# Swaps in a minibinder against an HxlR family regulator

The target is an HxlR family transcriptional regulator from Paenibacillus durus.

Target sequence: MKEMIILDSPTRIEECVASVNKVMFIFGGKWSLLVFGQLLNGPQRFNELRRNVGGISTKSLSDILRHFEENEIVSRVVYPTVPVSVEYSLTDKGRDLQSVLMEMGQWGGRWEN

Starting minibinder sequence: SSPDIKEVLEKVKEALKENDYPKASEILTEGVKELREKGVSDEDLERLVFKIFFLVIDNMLNN

Structure prediction before any mutation:
């Protein structure tokens, strides 16, 4: 019956809603996008990132980086230097998401109105 | 109930204006659920969701 086939469409809508909610969950809040934006410039140590974002507290930055790690947007990279150095960098998932955000921004610019 | 689509959209815009993404997420999730229960077509729901997605991304990039 065609009504049963239409039921597959609600699954598509639920997936779209979940995707939008995921973006809001990952990047919700002022500092999250600023931190993400800094990491687009390359790997950074914690104190470099804190300075470059500016105005962010140590706690807020720590919470955001943990949040990004849990969502696989950022990874901690440990280098065996003396002393040991730790950098935060975007994962492949994080860089892929940057591409999506840029394409939507460009799309909006072409079709805004 | 079709006017309810515009109401959901306006509530999302207001939440985004305040950068209140948890509220925007709540409005989106509950709004789509309620509109579907009222019989709004999947086509209209999809258009609403894509419009909200664009507004979210635009708000994140410009604010």
């Amino acid at each position: 019956m065609k009504e049963m086939i239409i039921l597959d469409s609600p699954t598509r809508i639920e997936e779209c809603v979940a995707s939008v909610n995921k973006v809001m969950f990952i990047f919700g809040g002022k500092w999250s996008l600023l931190v993400f934006g800094q990491l687009l410039n390359g790997p950074q140590r914690f104190n470099e990132l804190r300075r470059n974002v500016g105005g962010i507290s140590t706690k807020s930055l720590s919470d955001i980086l943990r949040h990004f790690e849990e969502n696989e947007i950022v990874s901690r990279v440990v280098y065996p230097t003396v002393p040991v150095s730790v950098e935060y960098s975007l994962t492949d998932k994080g860089r892929d998401l940057q591409s999506v955000l840029m394409e939507m921004g460009q799309w909006g610019g072409r079709w805004e109105n | 109930s079709s006017p309810d689509i515009k109401e959901v959209l306006e509530k999302v815009k207001e939440a985004l204006k305040e950068n209140d993404y948890p509220k925007a997420s709540e409005i989106l999730t509950e709004g789509v659920k309620e509109l579907r229960e009222k019989g709004v077509s999947d086509e209209d729901l999809e258009r609403l969701v894509f419009k909200i997605f664009f507004l979210v991304i635009d708000n994140m990039l410009n604010n």

All structures and binding effects described here are computed rather than measured, and they may be mistaken.

## The binder's third helix

Round 1 makes the swap F50->R in the binder's helix 3, and the modelled interaction gets stronger. F50 only grazes the target's C16, and R50 finds no consistent partner, so the contacts do not explain the gain. A polar side chain may simply suit this spot better than a poorly buried aromatic ring. The design with R50 becomes the running best.

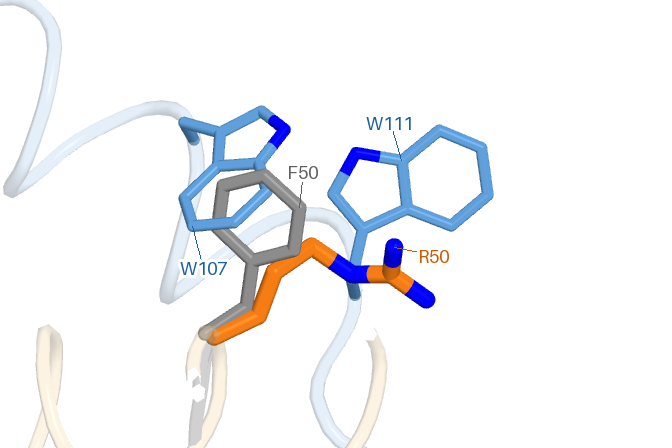
F50->R near the target's W107 and W111, with the old binder laid onto the new pose, the old side chain in gray, the new one in orange and target residues in blue. In every panel, a dashed line is a polar contact in that particular model; the text follows the consensus of the predictions, so the two can differ.

In round 2, V56->N makes predicted binding much weaker. V56, also in helix 3, rests against the target's M24, while the variant has no reliable placement on the target. Asparagine is close to valine in size, but its amide needs hydrogen bonds that a methionine side chain supplies poorly. Polarity is the likely problem, and V56 stays.

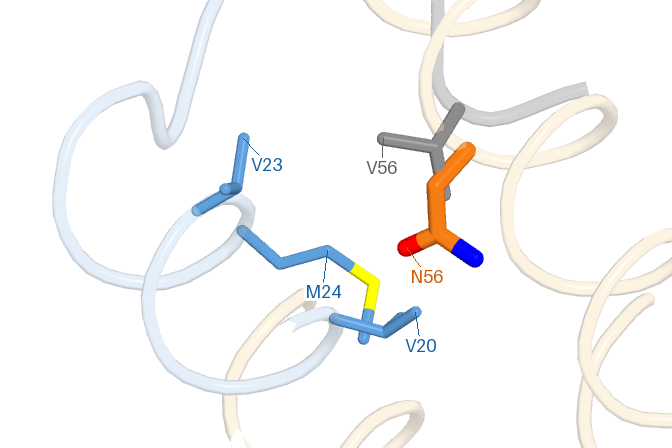
V56->N beside the target's V20, V23 and M24.

Round 3 tries I52->M in the same helix, and the modelled interaction weakens sharply. I52 makes only glancing contact with the target's V20, yet with methionine the complex cannot be modelled with confidence. So light a contact hardly accounts for the loss. The compact, branched isoleucine may help hold the binder's own helices together, and it is retained.

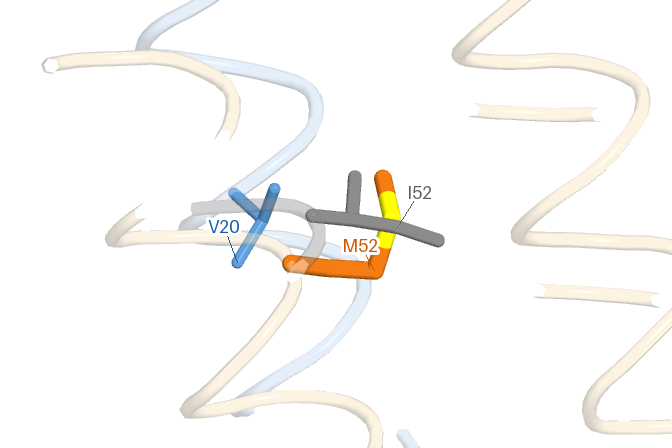
I52->M beside the target's V20.

With V49->K in round 4, predicted binding is far weaker. The binder's V49 sits against C16 and V17, a nonpolar patch on a target helix. The lysine variant yields no dependable arrangement, plausibly because a long, charged side chain cannot reproduce valine's close fit there. The swap is discarded.

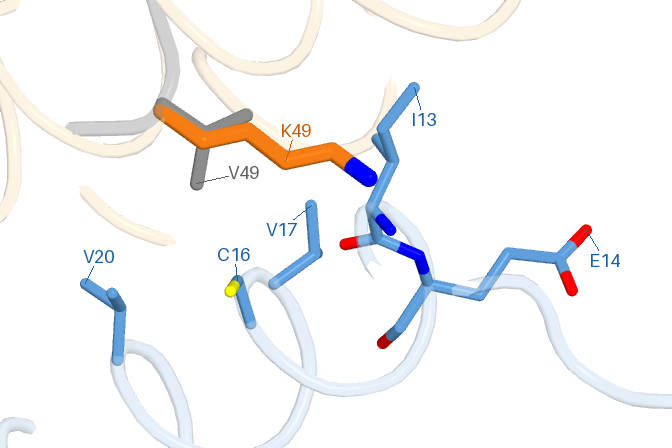
V49->K, with the variant laid onto the earlier design's pose, among the target's I13, E14, C16, V17 and V20.

Round 5 introduces E46->W, one turn earlier in helix 3, and the modelled interaction gets weaker. E46 forms a salt bridge with the target's R12 and lies against I13. With tryptophan, the binder's position becomes uncertain. The swap both removes a charge and adds a bulky ring, and this round alone cannot separate the two effects. E46 remains.

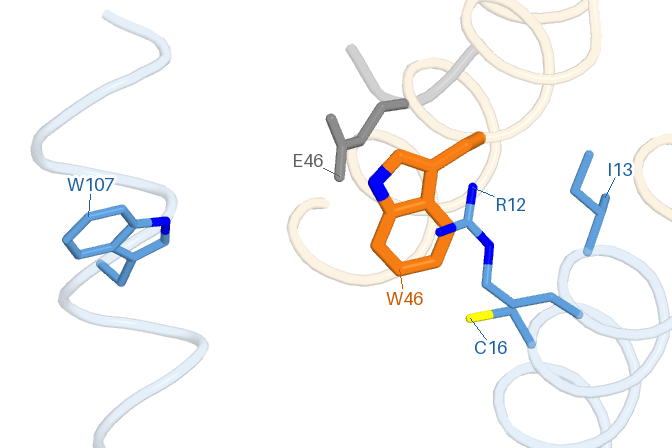
E46->W near the target's R12, I13, C16 and W107.

Predicted binding is weaker when round 6 makes the swap M60->F near the end of helix 3. M60 nestles among the target's V23, M24, F27 and L33. Phenylalanine still reaches V23, F27 and L33 but loses M24. Both side chains are hydrophobic, so the result suggests that flexible methionine follows this surface better than a rigid ring does. The running best keeps M60.

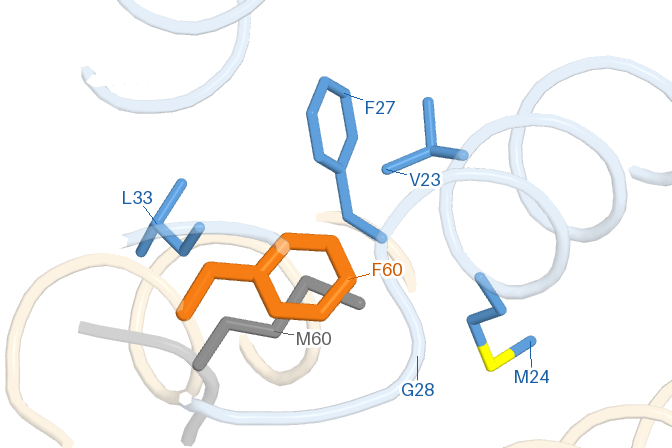
M60->F among the target's V23, M24, F27, G28 and L33.

## Helices 2 and 3 across the interface

Round 7 moves to the binder's helix 2 with V32->A, and the modelled interaction weakens. V32 leans on the target's V17, which the shorter alanine scarcely reaches. Elsewhere, the binder's R36 comes to lie against the target's T11 and hydrogen-bonds to it, but this apparently does not repay the lost hydrophobic contact. V32 is kept.

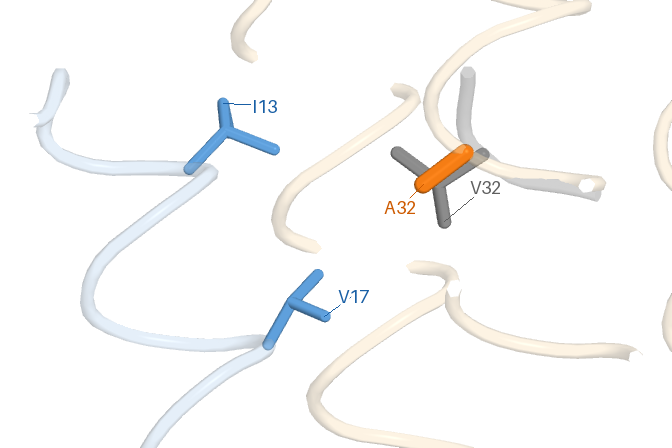
V32->A beside the target's I13 and V17.

In round 8, R50->N leaves predicted binding about the same. Whereas R50 has no lasting target contact, N50 touches the target's W107, and the binder's L61 settles against the target's L33. Together with round 1, this suggests that position 50 favors a polar residue over phenylalanine without requiring a positive charge. R50 stays in the running best.

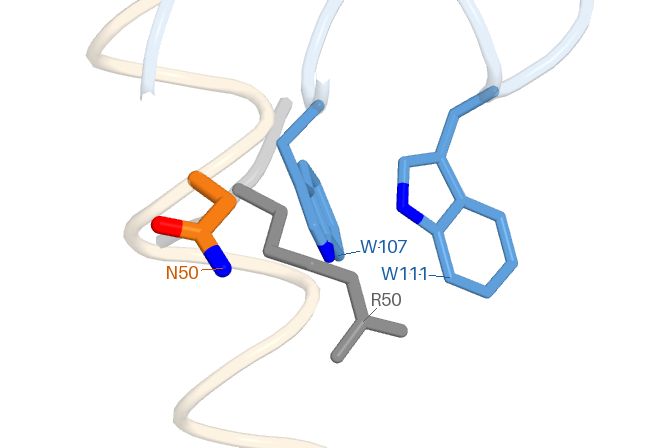
R50->N near the target's W107 and W111.

Round 9 tests V49->G, and the modelled interaction becomes much weaker. Glycine has no side chain to cover the target's C16 and V17, and no trustworthy complex emerges. It also tends to destabilize helices. Since both lengthening this residue to lysine and removing its side chain are costly, the site appears to need a compact hydrophobic group. V49 remains.

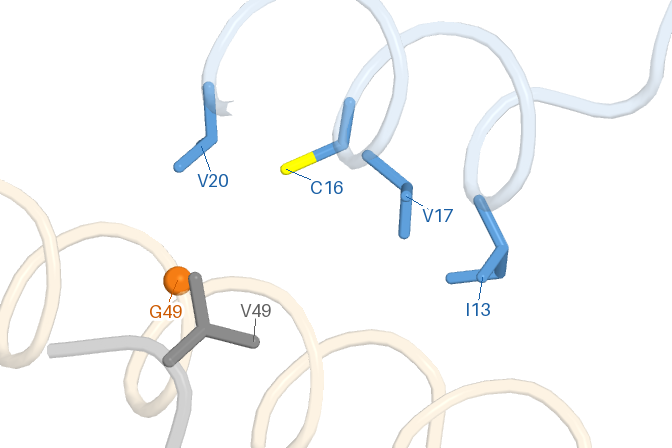
V49->G among the target's I13, C16, V17 and V20.

For E46->L in round 10, predicted binding is essentially unchanged. Leucine gives up the salt bridge to the target's R12, keeps the contact with I13 and adds one with C16. Nonpolar contact can apparently stand in for the charge pair, which makes bulk the likelier cause of the loss with tryptophan in round 5. The running best continues with E46.

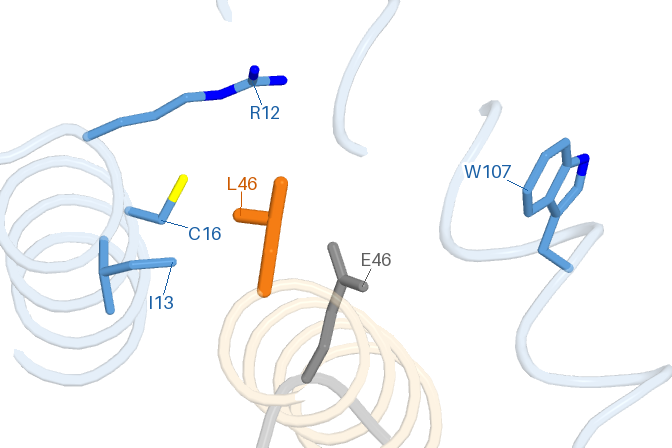
E46->L near the target's R12, I13, C16 and W107.

Round 11 makes the swap A24->W in helix 2, and predicted binding is far weaker. The binder's A24 just brushes the target's M24, and the tryptophan variant cannot be placed reliably. A light contact need not mean that there is space to fill: the large ring may crowd either the target or the binder's own core. Alanine stays.

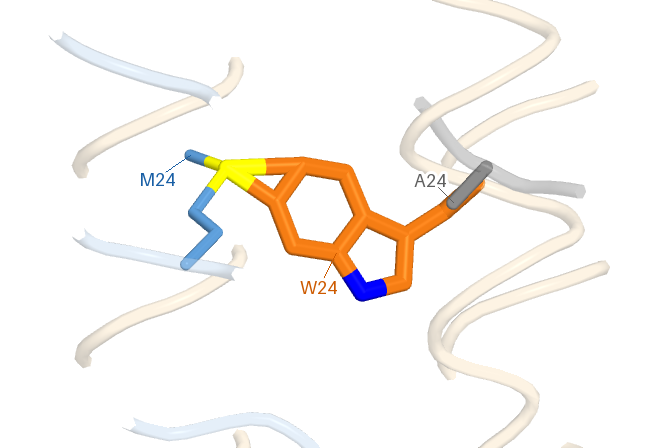
The binder's A24->W beside the target's M24.

The modelled interaction holds about level in round 12, with L61->F at the end of helix 3. L61 is only marginally in touch with the target's L33, while F61 lies against the target's L101 instead. Exchanging one leucine neighbor for another brings no clear benefit, and the swap is not adopted.

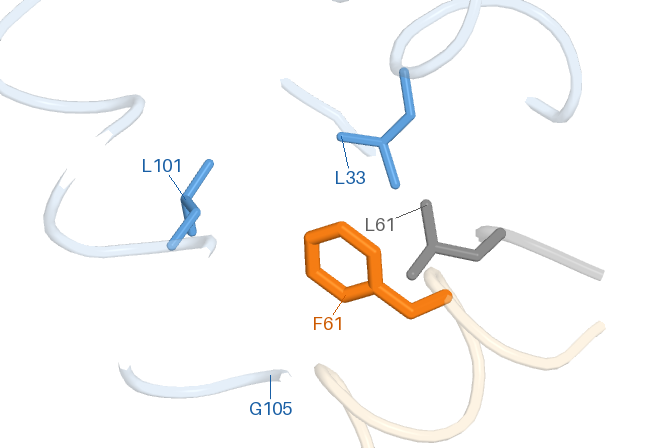
L61->F near the target's L33, L101 and G105.

## Helix 2 and the target loop around G28

Round 13 tries Y21->G in the binder's helix 2, and predicted binding becomes much weaker. Y21 covers the target's M24 and G28, where a helix gives way to a loop. With glycine, the model finds no convincing way to seat the binder. Lost surface contact and a more flexible helix could both contribute. The running best is unchanged.

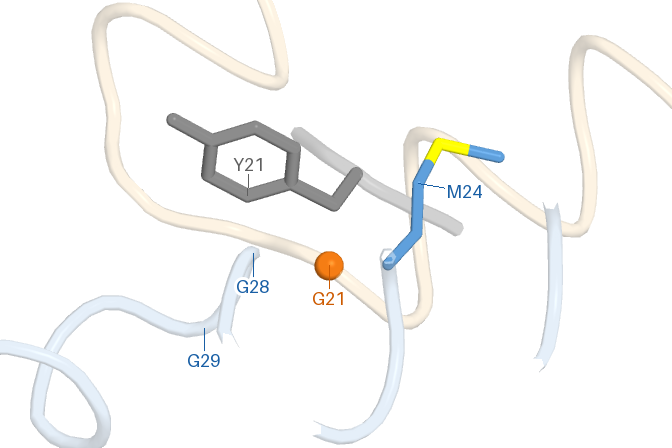
The binder's Y21->G beside the target's M24, G28 and G29.

Round 14 tries Y21->K, and the modelled interaction gets much stronger. Lysine preserves the contact with the target's M24 and adds hydrogen bonds to the backbone of F27 and G28. Its hydrocarbon stem can lie along methionine while its amino group reaches carbonyl oxygens in the loop, a combination that probably underlies the gain.

Other contacts shift too. The binder's M60 leaves the target's M24, meets G29 and forms a backbone-to-backbone hydrogen bond with K30. The binder's R36 hydrogen-bonds to the target's T11, while the binder's D42 loses touch with the target's I13. The design carrying K21 and R50 is now the running best.

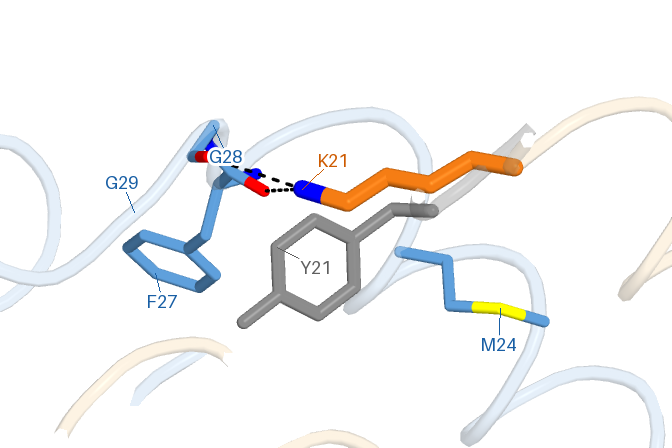
The binder's Y21->K beside the target's M24, F27, G28 and G29.

## The C-terminal half of helix 3

In round 15, L61->V makes little difference to predicted binding. In the running best, L61 now rests on the target's L33, whereas the shorter valine only skims K30. The binder's E46 also stops lying against the target's R12 and I13. With both phenylalanine and valine tolerated, position 61 seems to contribute little through any particular contact. L61 is retained.

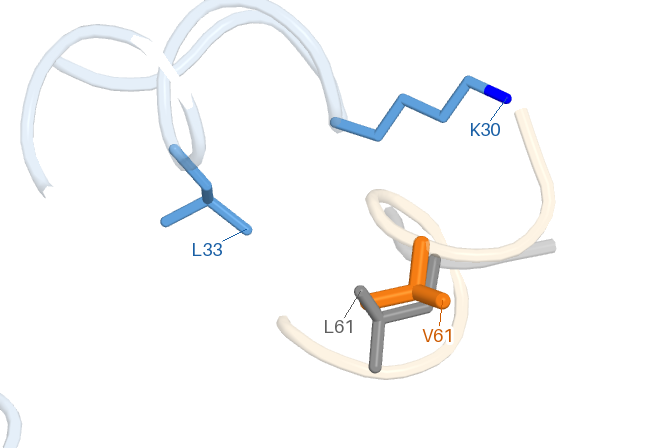
L61->V near the target's K30 and L33.

Round 16 brings F53->L, and the modelled interaction stays much as it was. The binder's F53 sits among the target's V20, V23 and M104. Leucine keeps all of these neighbors and also reaches V100. The pocket appears to need a sizeable hydrophobic group, though not necessarily an aromatic one. The running best keeps F53.

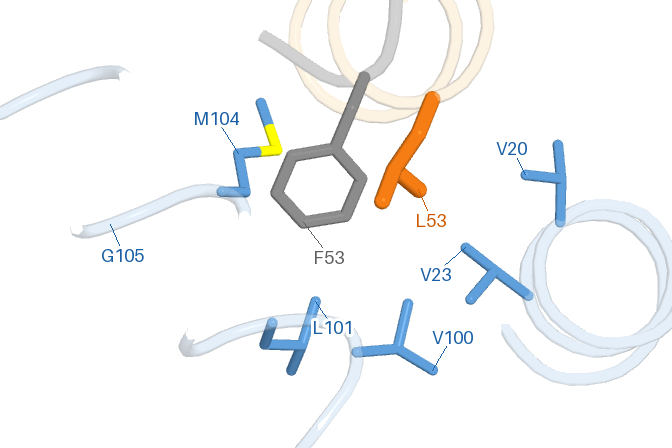
F53->L among the target's V20, V23, V100, L101, M104 and G105.

Predicted binding weakens with M60->R in round 17. The binder's M60 contacts the target's V23, F27, G29 and L33 and shares a backbone hydrogen bond with K30; arginine keeps only G29. The binder's K21 also loses its hydrogen bond to the target's F27, although it picks up contact with F25. A charged group probably suits this nonpolar site poorly, and round 6 suggests that shape matters as well. M60 stays.

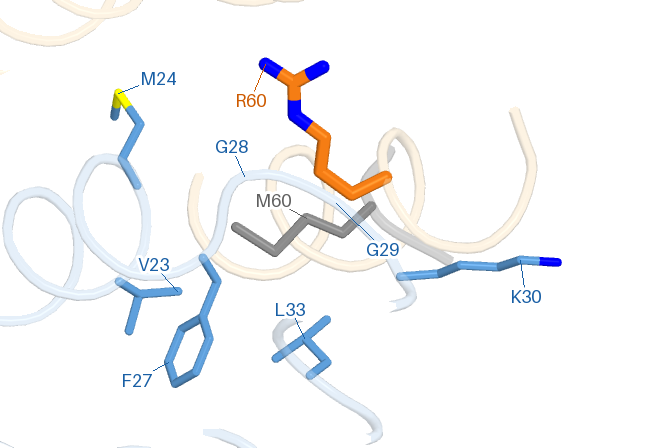
M60->R among the target's V23, M24, F27, G28, G29, K30 and L33.

Round 18 makes the swap F54->H, and predicted binding is stronger. Although the binder's F54 lies against the target's W107 and G108 in the starting design, it has no persistent partner in the running best. Histidine settles against the target's G105, where the absence of a side chain may let a smaller, more polar ring approach the helix closely. Elsewhere, the binder's D42 regains the target's I13, and its E46 no longer leans on the target's R12. H54 is carried forward.

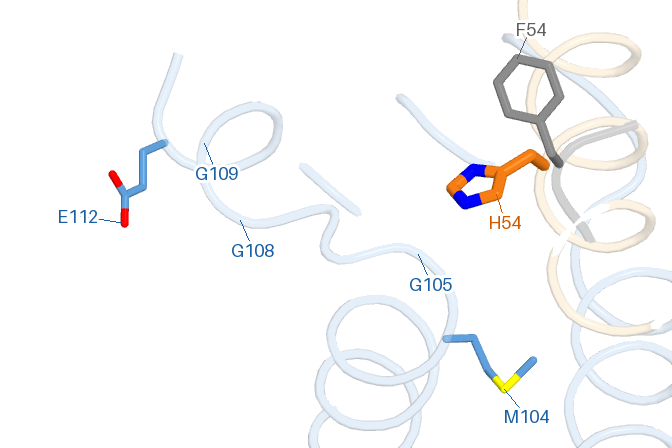
F54->H near the target's M104, G105, G108, G109 and E112.

## What the target wants from a binder

The best design overall combines F50->R, Y21->K and F54->H. Its predicted binding is far stronger than that of the starting design, and its interface is modelled with confidence.

Final minibinder sequence: SSPDIKEVLEKVKEALKENDKPKASEILTEGVKELREKGVSDEDLERLVRKIFHLVIDNMLNN

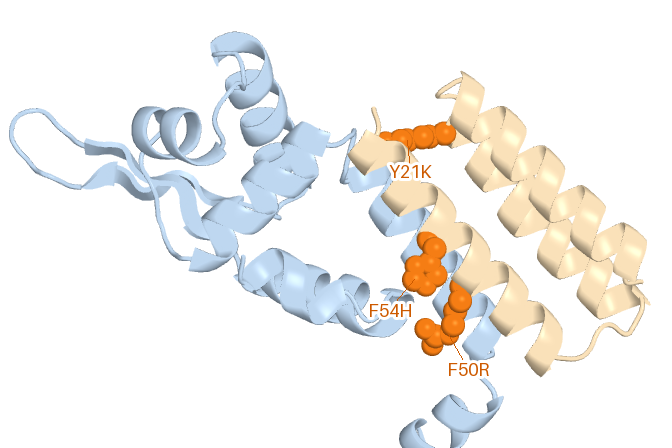
The whole final complex, with the target in pale blue, the binder in pale orange and the side chains that differ from the start as orange spheres.

The predictions favor a closely fitted hydrophobic center. The binder's V32, V49 and V56 supply compact nonpolar side chains against the target's C16, V17 and M24. Binder position 53 accepts phenylalanine or leucine against the target's V20, V23 and M104, while position 60 does best with flexible methionine among the target's V23, F27 and L33. The binder's L28 and L45 extend this nonpolar surface, and its S25 and T29 hydrogen-bond to the target's N21, though none of these is tested by a swap.

Around that center, the predictions favor polar residues: above all lysine at binder position 21, reaching the backbone of the target's F27 and G28, and also histidine at 54 against the target's G105. In the final model the binder's R50 forms a salt bridge with the target's E103 and hydrogen-bonds to the backbone of E103 and M104. Those contacts are absent when arginine is introduced, and asparagine does about as well in round 8. Binder position 46 tolerates glutamate or leucine, and 61 tolerates several hydrophobic residues.

The predictions argue against polar or charged side chains at binder positions 49, 56 and 60, against trimming 21, 32 or 49, and against large rings at 24, 46 or 60. They also favor leaving the binder's A24 and I52 in place, since swaps at both greatly weaken the modelled interaction despite how lightly these residues touch the target.